# Molecular recognition of an invasion associated locus B family protein by a minibinder

The site considered here, on an invasion associated locus B family protein from Alphaproteobacteria, mixes two kinds of chemistry. Leucine, methionine and aromatic side chains offer nonpolar surface, while arginines, a lysine and an aspartate lie among them. A binder must cover the former without stranding the charges of the latter, and must do so across helices, strands and loops.

The target sequence, which may be one domain of the protein, is: MSRYWTAMVMLAGLLLGNVEARADVVERNAVGIWSLEAHKKDGAFDYCTVTSQYGGGAEVHFMLTRKLQWSILIKNPKWNWRPESEGTATYWIDSQERRNGRAMALRADVLMVVLADSQELLGEIREGNVMYFEPQGANNFSITLKGTSDALGALMSCLRRHYR

The starting design, a helical minibinder of 91 residues, is: MSKYEQFKELVNKFMSLKKQAEETGDEEIKKELDEAFEESKSFISKNLPKEDAELYIEMLDTPKKNGLSFIAVFQMVLADLKEREKAAKKQ

The predicted pose of the binder on its target:
């Protein structure tokens, strides 16, 4: 008699999403053409991003997590990656040194590239004009770096504010 | 030499040793890297207010994994030292 009621209550709670923790944006500011955001997951600080919109529905995010992962995420609606596939991407700024980074398709249309923990790279992204990518198994692409000096400064300040 | 410039030299030393350790796997370089890391934390403890220093050190002690960024924390410290230097000169 109570078997059906108990299962339905548990299932209804899960199916109606009242169990799903909401990812919360707890800070949002404009930094030129970039949008700074701080995110919580399950009530705990998770990461900061700075995001800019590119033409054709493309987006670029620089991300710094509470675990201090430093990465760039590129959304391109025309991509059709196999989710969770891994590889490498070669990247560089302007005419500077080429670097290799681990790359992962987070979604069919989102590539994450892990950025080098490098003082030189940080400076090149902040002061450069164009960042180029050669992802394994896909067409090359580039992004403009307009406003990144202030954006990356804001990104680091965001992490400092929210780390505890 | 200012505290900012002194710490910048420590950051350069640490990041150079980190690159060398990653490229070579050399155990002597890894030992030098560990020593440079402790030197950087000691500098932070001695030259910033306790609450701020403890925060930066907690960040630096976060377990390293692929993609972890020491440079972001070091840049936070450099910016802090620079702001304090500017404030002291206005007095």
């Amino acid at each position: 008699m109570s078997r059906y009621w108990t299962a339905m209550v548990m299932l209804a709670g899960l199916l109606l999403g009242n169990v799903e923790a909401r990812a919360d944006v707890v800070e949002r500011n404009a930094v030129g053409i970039w949008s700074l955001e701080a995110h919580k997951k399950d009530g705990a600080f998770d990461y900061c991003t700075v995001t800019s919109q590119y033409g054709g529905g493309a987006e670029v995010h620089f991300m710094l997590t509470r675990k201090l992962q430093w990465s760039i995420l590129i959304k391109n609606p025309k991509w059709n990656w196999r989710p969770e596939s891994e590889g490498t991407a070669t990247y560089w700024i302007d005419s500077q040194e080429r670097r290799n980074g681990r790359a992962m398709a987070l979604r069919a249309d989102v590539l994450m590239v892990v950025l080098a923990d490098s003082q030189e790279l940080l400076g090149e992204i902040r002061e450069g004009n164009v960042m180029y990518f050669e992802p394994q198994g896909a067409n090359n692409f580039s992004i403009t770096l307009k406003g990144t000096s202030d954006a990356l400064g804001a990104l680091m300040s965001c992490l400092r504010r929210h780390y505890r | 030499m200012s505290k900012y410039e002194q710490f910048k030299e420590l950051v350069n030393k640490f990041m150079s040793l980190k690159k060398q350790a990653e490229e070579t796997g050399d155990e002597e370089i890894k030992k030098e890297l560990d020593e440079a890391f402790e030197e950087s934390k000691s500098f932070i403890s001695k030259n910033l207010p306790k609450e701020d220093a403890e925060l930066y050190i907690e960040m630096l002690d976060t377990p390293k994994k692929n993609g972890l960024s020491f440079i972001a924390v070091f840049q936070m410290v450099l910016a802090d030292l620079k702001e304090r230097e500017k404030a002291a000169k206005k007095q």

All structures here are models, and every effect on binding is calculated rather than measured. Each variant is made from and compared with the reference, the best design up to that point, which is initially the starting design.

1. Binder lysine 19 is changed to tyrosine, and phenylalanine 70 to proline. Lys19, in helix 1, has no lasting contact with the target. Phe70, at the start of helix 4, rests against target Asp117 and hydrogen-bonds to it through the backbone. The pair is predicted to diminish binding greatly, and neither replacement is kept. No reliable bound structure emerges. Proline has neither a phenyl ring nor an amide hydrogen, which makes it the likelier cause, although the tyrosine cannot be cleared.

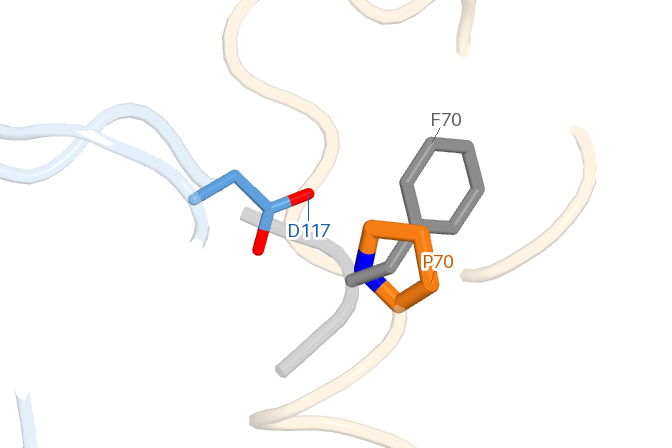
Phenylalanine 70 to proline beside target Asp117, with the old side chain in gray, the new one in orange and the target in blue. Dashes in these pictures mark polar contacts in a single prediction; the description keeps to bonds found in a majority of the models.

2. The replacements are methionine 15 to arginine and asparagine 66 to aspartate. Binder Met15, in helix 1, lies against target Asp117, while Asn66, in helix 3, only grazes target Gln69 and Arg102. Predicted binding is sharply reduced, and the reference stands. Arg15 forms a salt bridge with target Glu120, and Asp66 with target Arg102. However, binder Asn12 loses its hydrogen bond to target Gln119, and binder Phe70 and Ala72 lose their packing on target Asp117 and Met156, respectively. The new ion pairs seem to come at the expense of the original fit.

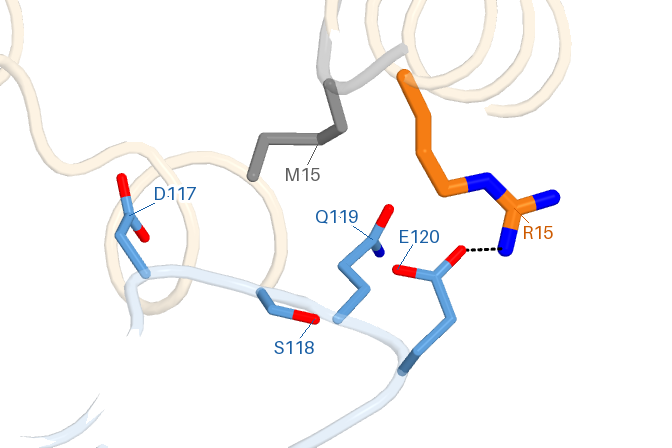
Methionine 15 to arginine, with target Asp117, Ser118, Gln119 and Glu120.

3. Binder phenylalanine 70, which meets target Asp117 through packing and a backbone hydrogen bond, is changed to histidine. The variant is expected to be a far weaker binder and is set aside. The model cannot place it with confidence. Histidine retains the amide hydrogen, so that group alone is not enough. Both replacements tried here remove a large nonpolar ring, which may support the start of helix 4.

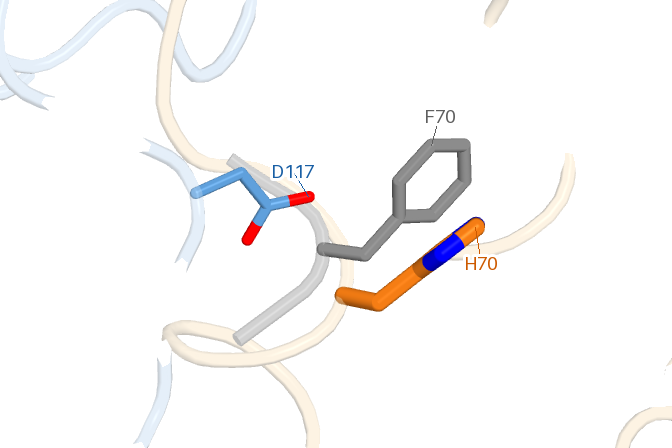
Phenylalanine 70 to histidine, next to target Asp117.

4. In helix 3, binder methionine 59 is changed to isoleucine. The methionine lies against Arg160 and Tyr163 of a target helix. The result is a large predicted loss, with no dependable binding geometry, and Met59 stays. The two residues are similar in size and both nonpolar, so shape is the probable issue: methionine is long and flexible, whereas isoleucine branches next to the backbone.

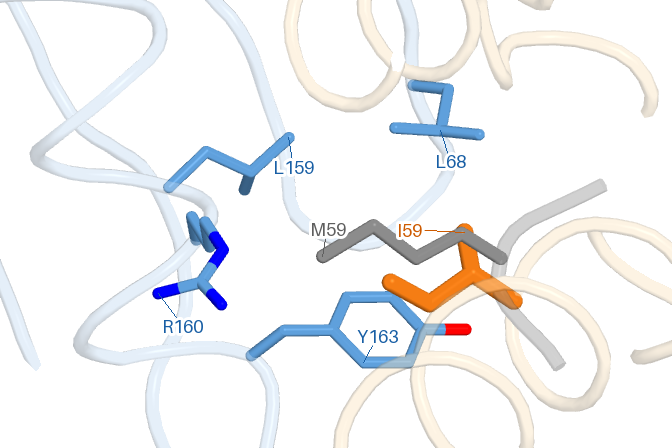
Methionine 59 to isoleucine, with the variant superimposed on the reference pose beside target Leu68, Leu159, Arg160 and Tyr163.

5. Binder serine 69, in the loop before helix 4, is changed to tyrosine. The serine makes a backbone-to-backbone hydrogen bond with target Leu68, touches target Trp70 and hydrogen-bonds to target Asp117. This replacement is predicted to diminish binding severely and is dropped. Tyr69 merely leans on target Leu68, without the serine's hydrogen bonds. Binder Asn12 and Met15 also lose their contacts with target Gln119 and Asp117. The ring is probably too large for a position where the backbones approach so closely.

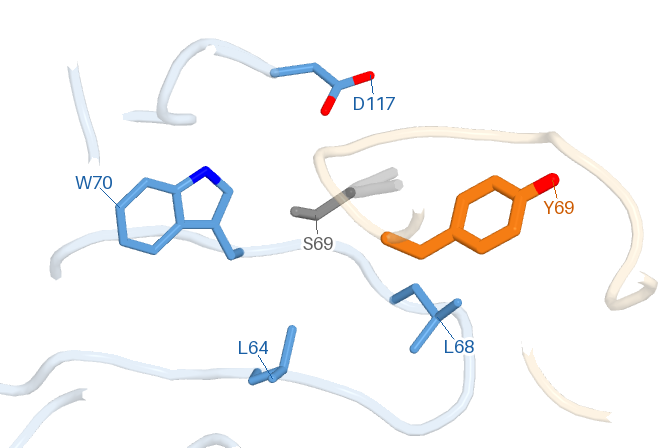
Serine 69 to tyrosine, among target Leu64, Leu68, Trp70 and Asp117.

6. This variant combines serine 69 to phenylalanine with isoleucine 71 to histidine. Binder Ser69 links target Leu68, Trp70 and Asp117. Ile71, in helix 4, touches target Gln119 and hydrogen-bonds to Asp117 through its backbone. Predicted binding is greatly reduced, and the reference is retained. No credible complex is obtained. Bulk at position 69 could suffice to explain this, as with tyrosine, so little can be concluded about the histidine.

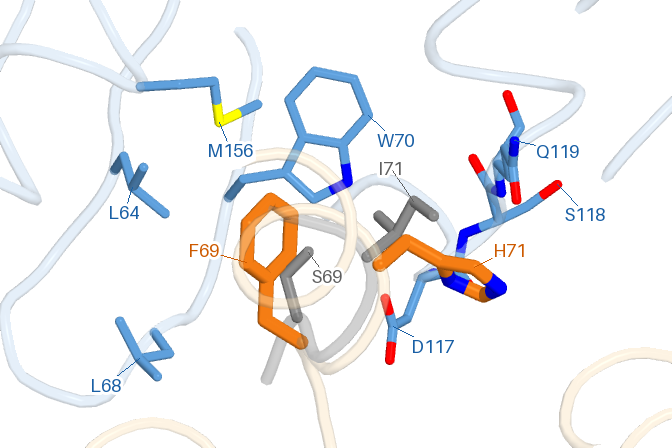
Serine 69 to phenylalanine and isoleucine 71 to histidine, with target Leu64, Leu68, Trp70, Asp117, Ser118, Gln119 and Met156.

7. Binder valine 73, which sits in helix 4 against target Leu68, is changed to tyrosine. A much weaker binder is expected, so the valine remains. The variant has no well-defined position on the target. A compact aliphatic group suits a neighboring leucine, and there may be no room for a long ring with a polar tip.

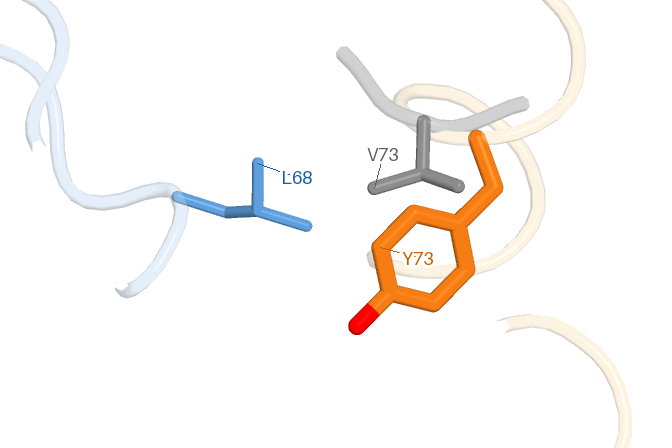
Valine 73 to tyrosine, beside target Leu68.

8. Helix 3 receives the replacements aspartate 52 to tyrosine and leucine 55 to phenylalanine. Binder Asp52 forms a salt bridge with target Arg160, and Leu55 lies against target Arg160, Tyr163 and Arg164. Together they bring a large predicted loss and are discarded. The model finds no convincing arrangement of the two chains. Aromatic rings can stack on arginine, but here the removal of a countercharge, the added bulk, or both may outweigh any such benefit.

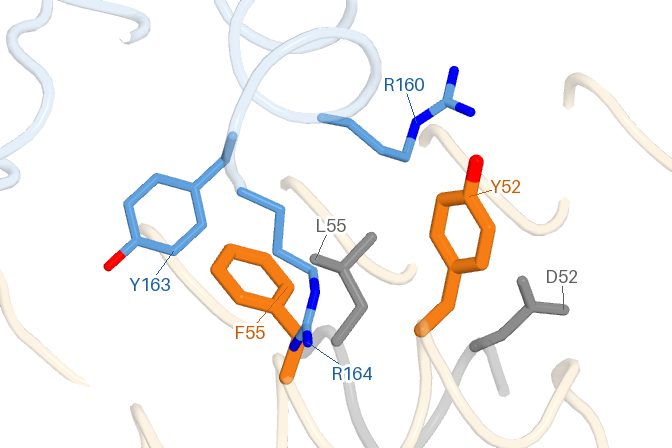
Leucine 55 to phenylalanine and aspartate 52 to tyrosine, with target Arg160, Tyr163 and Arg164.

9. Binder threonine 62 is changed to isoleucine, and serine 69 to aspartate. Thr62, in helix 3, touches target Lys67 and hydrogen-bonds to target Tyr163, while Ser69 bonds to target Leu68 and Asp117. The combination is predicted to diminish binding markedly and is not adopted. Ile62 touches Tyr163 but has no hydroxyl for bonding, and Asp69 scarcely reaches Asp117. Binder Met59 gains contact with target Leu68, but binder Asn12, Met15 and Phe70 lose contacts with target Gln119 or Asp117. Like the rings tried earlier, aspartate is larger than serine, and it may also repel Asp117. The share of each replacement is unresolved.

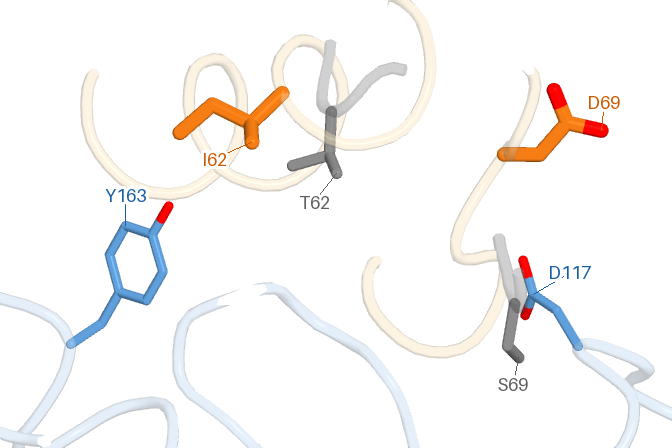
Serine 69 to aspartate and threonine 62 to isoleucine near target Asp117 and Tyr163, with the reference binder superimposed on the variant's pose.

10. Binder methionine 59, the neighbor of target Arg160 and Tyr163, is changed to valine. Predicted binding is again heavily reduced, and the reference is unaltered. No trustworthy bound structure results. Valine shares isoleucine's early branching and short reach, which strengthens the inference that this position needs a long, adaptable chain.

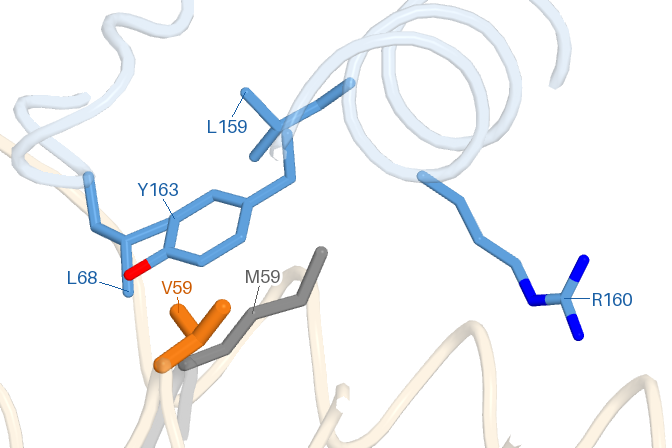
Methionine 59 to valine, with the variant overlaid on the reference pose beside target Leu68, Leu159, Arg160 and Tyr163.

11. The replacements are asparagine 12 to aspartate and methionine 76 to isoleucine. Binder Asn12, in helix 1, hydrogen-bonds to target Gln119. Met76, in helix 4, covers target Met156, Leu159 and Arg160. The pair is predicted to boost binding, and this variant becomes the reference. Both new residues keep their predecessors' partners, and binder Met15 now also touches target Gln119. A carboxylate may accept the hydrogen bond more strongly, or isoleucine may fit the nonpolar patch more snugly, but neither effect is isolated.

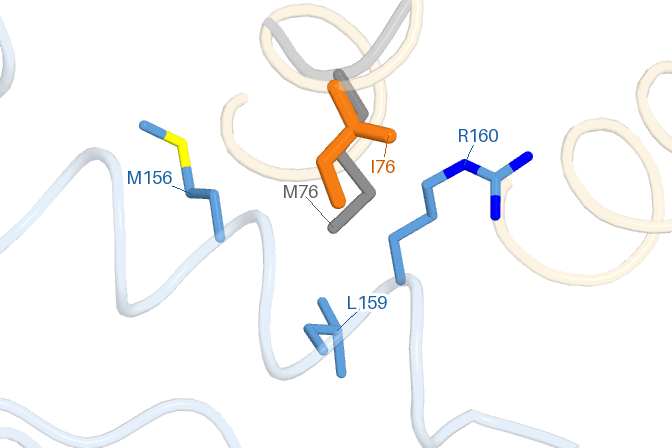
Methionine 76 to isoleucine, against target Met156, Leu159 and Arg160.

12. Binder lysine 18, which reaches from helix 1 to form a salt bridge with target Asp117, is changed to serine. The variant is expected to be a far weaker binder, so Lys18 is kept. Ser18 makes no persistent contact. Binder Met15 leaves target Asp117, and binder Thr62 and Pro63 leave target Lys67 and Leu68. Binder Ser69 gains packing on target Leu68, but binder Arg84 comes near the like charge of target Arg160. The salt bridge probably both offsets the charge of Asp117 and helps orient the whole binder.

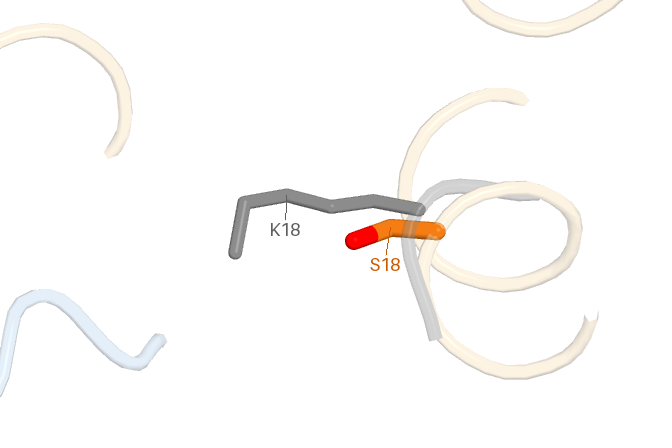
Lysine 18 to serine, with the reference binder overlaid on the variant's pose and no target residue near enough to be drawn.

13. Binder glutamate 58 is changed to glutamine, and isoleucine 71 to methionine. Glu58, in helix 3, touches target Tyr163 and pairs with target Arg164. Ile71 touches target Gln119 and bonds to Asp117 through its backbone. Predicted binding is essentially unchanged, and the reference stays. Gln58 keeps the packing but loses the salt bridge. Met71 spreads over target Trp70, Asp117, Ser118, Gln119 and Leu122, with backbone hydrogen bonds to Asp117 and Gln119. Target Gln119 also exchanges binder Asp12 and Met15 for binder Val11 and Gln75. These gains and losses may cancel.

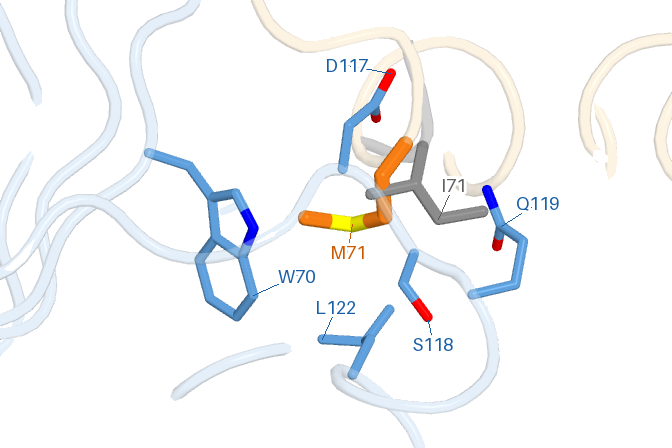
Isoleucine 71 to methionine, among target Trp70, Asp117, Ser118, Gln119 and Leu122.

14. In the loop before helix 4, binder leucine 68 is changed to glycine. The leucine lies against target Lys67, Leu68 and Gln69. The outcome is a predicted gain, and the variant becomes the reference. Gly68 only brushes target Leu68 and Asp117. Elsewhere, binder Glu58 gains a salt bridge with target Arg66, and binder Met15 loses its contact with target Gln119. Direct contacts at position 68 do not explain the gain. Glycine may let the loop adopt a less strained conformation, or relieve crowding against the target.

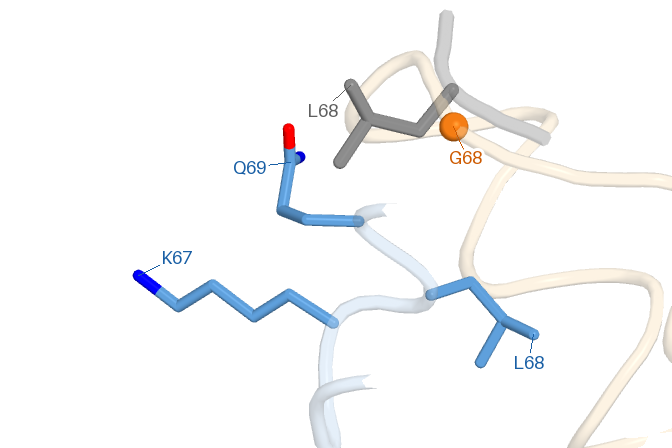
Leucine 68 to glycine in the binder, facing target Lys67, Leu68 and Gln69.

15. This variant combines proline 63 to alanine with isoleucine 76 to methionine. Binder Pro63, in helix 3, touches target Leu68, and Ile76 covers target Met156, Leu159 and Arg160. Predicted binding is about the same, so neither replacement is carried forward. Both new residues keep the same partners. Binder Asn66 gains contact with target Lys67, while binder Glu58 loses its salt bridge with target Arg66. Position 76 appears to accept either nonpolar chain, although the alanine could mask a difference.

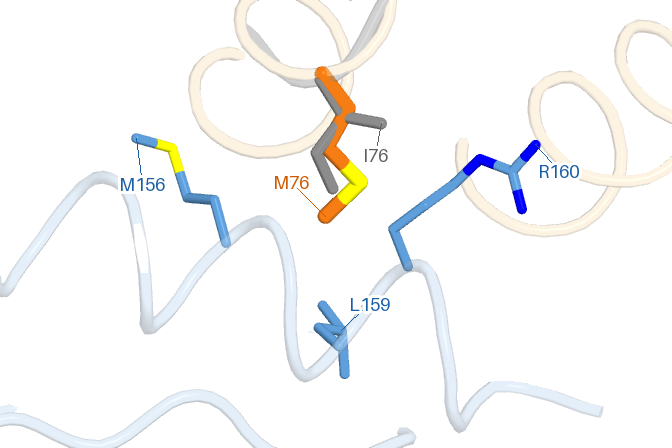
Isoleucine 76 to methionine, against target Met156, Leu159 and Arg160.

The best design is variant 14, which carries asparagine 12 to aspartate, leucine 68 to glycine and methionine 76 to isoleucine. Its interface is modelled with confidence, and it is expected to be a much stronger binder than the starting design.

Its sequence is: MSKYEQFKELVDKFMSLKKQAEETGDEEIKKELDEAFEESKSFISKNLPKEDAELYIEMLDTPKKNGGSFIAVFQIVLADLKEREKAAKKQ

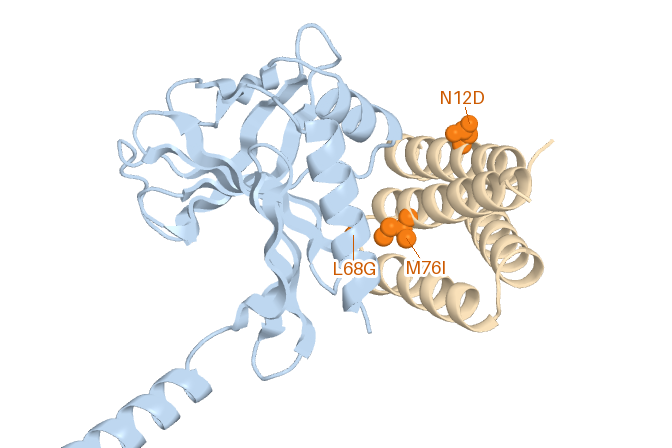
The final complex, with the target in pale blue, the binder in pale orange and the side chains that differ from the start as orange spheres.

The predictions favor a binder that surrounds target Asp117. This takes a positive charge at binder position 18, a small hydroxyl side chain at 69, and backbone hydrogen bonds from 70 and 71. Phenylalanine is preferred at 70, while isoleucine or perhaps methionine serves at 71. Ser69 also pairs with the backbone of target Leu68, and glycine is favored over leucine just before it. Nearby, binder Met15 rests on target Asp117, and binder Asp12 bonds to target Gln119.

Across the target's nonpolar surface, the models favor a long, unbranched methionine at binder position 59 against target Leu159 and Tyr163, a compact valine at 73 against target Leu68, and isoleucine or methionine at 76 against target Met156 and Leu159. Binder Leu55 and Thr62 flank target Tyr163, the threonine through a hydrogen bond. Binder Asp52, Tyr56 and Asp80 supply polar partners for target Arg160, and binder Glu58 pairs with target Arg66.

The predictions disfavor larger residues at binder position 69, proline or histidine at 70, early-branching chains at 59, tyrosine at 73 and loss of the lysine at 18. They also caution against paired aromatic replacements at 52 and 55, and against new salt bridges gained at the cost of the fit around target Asp117.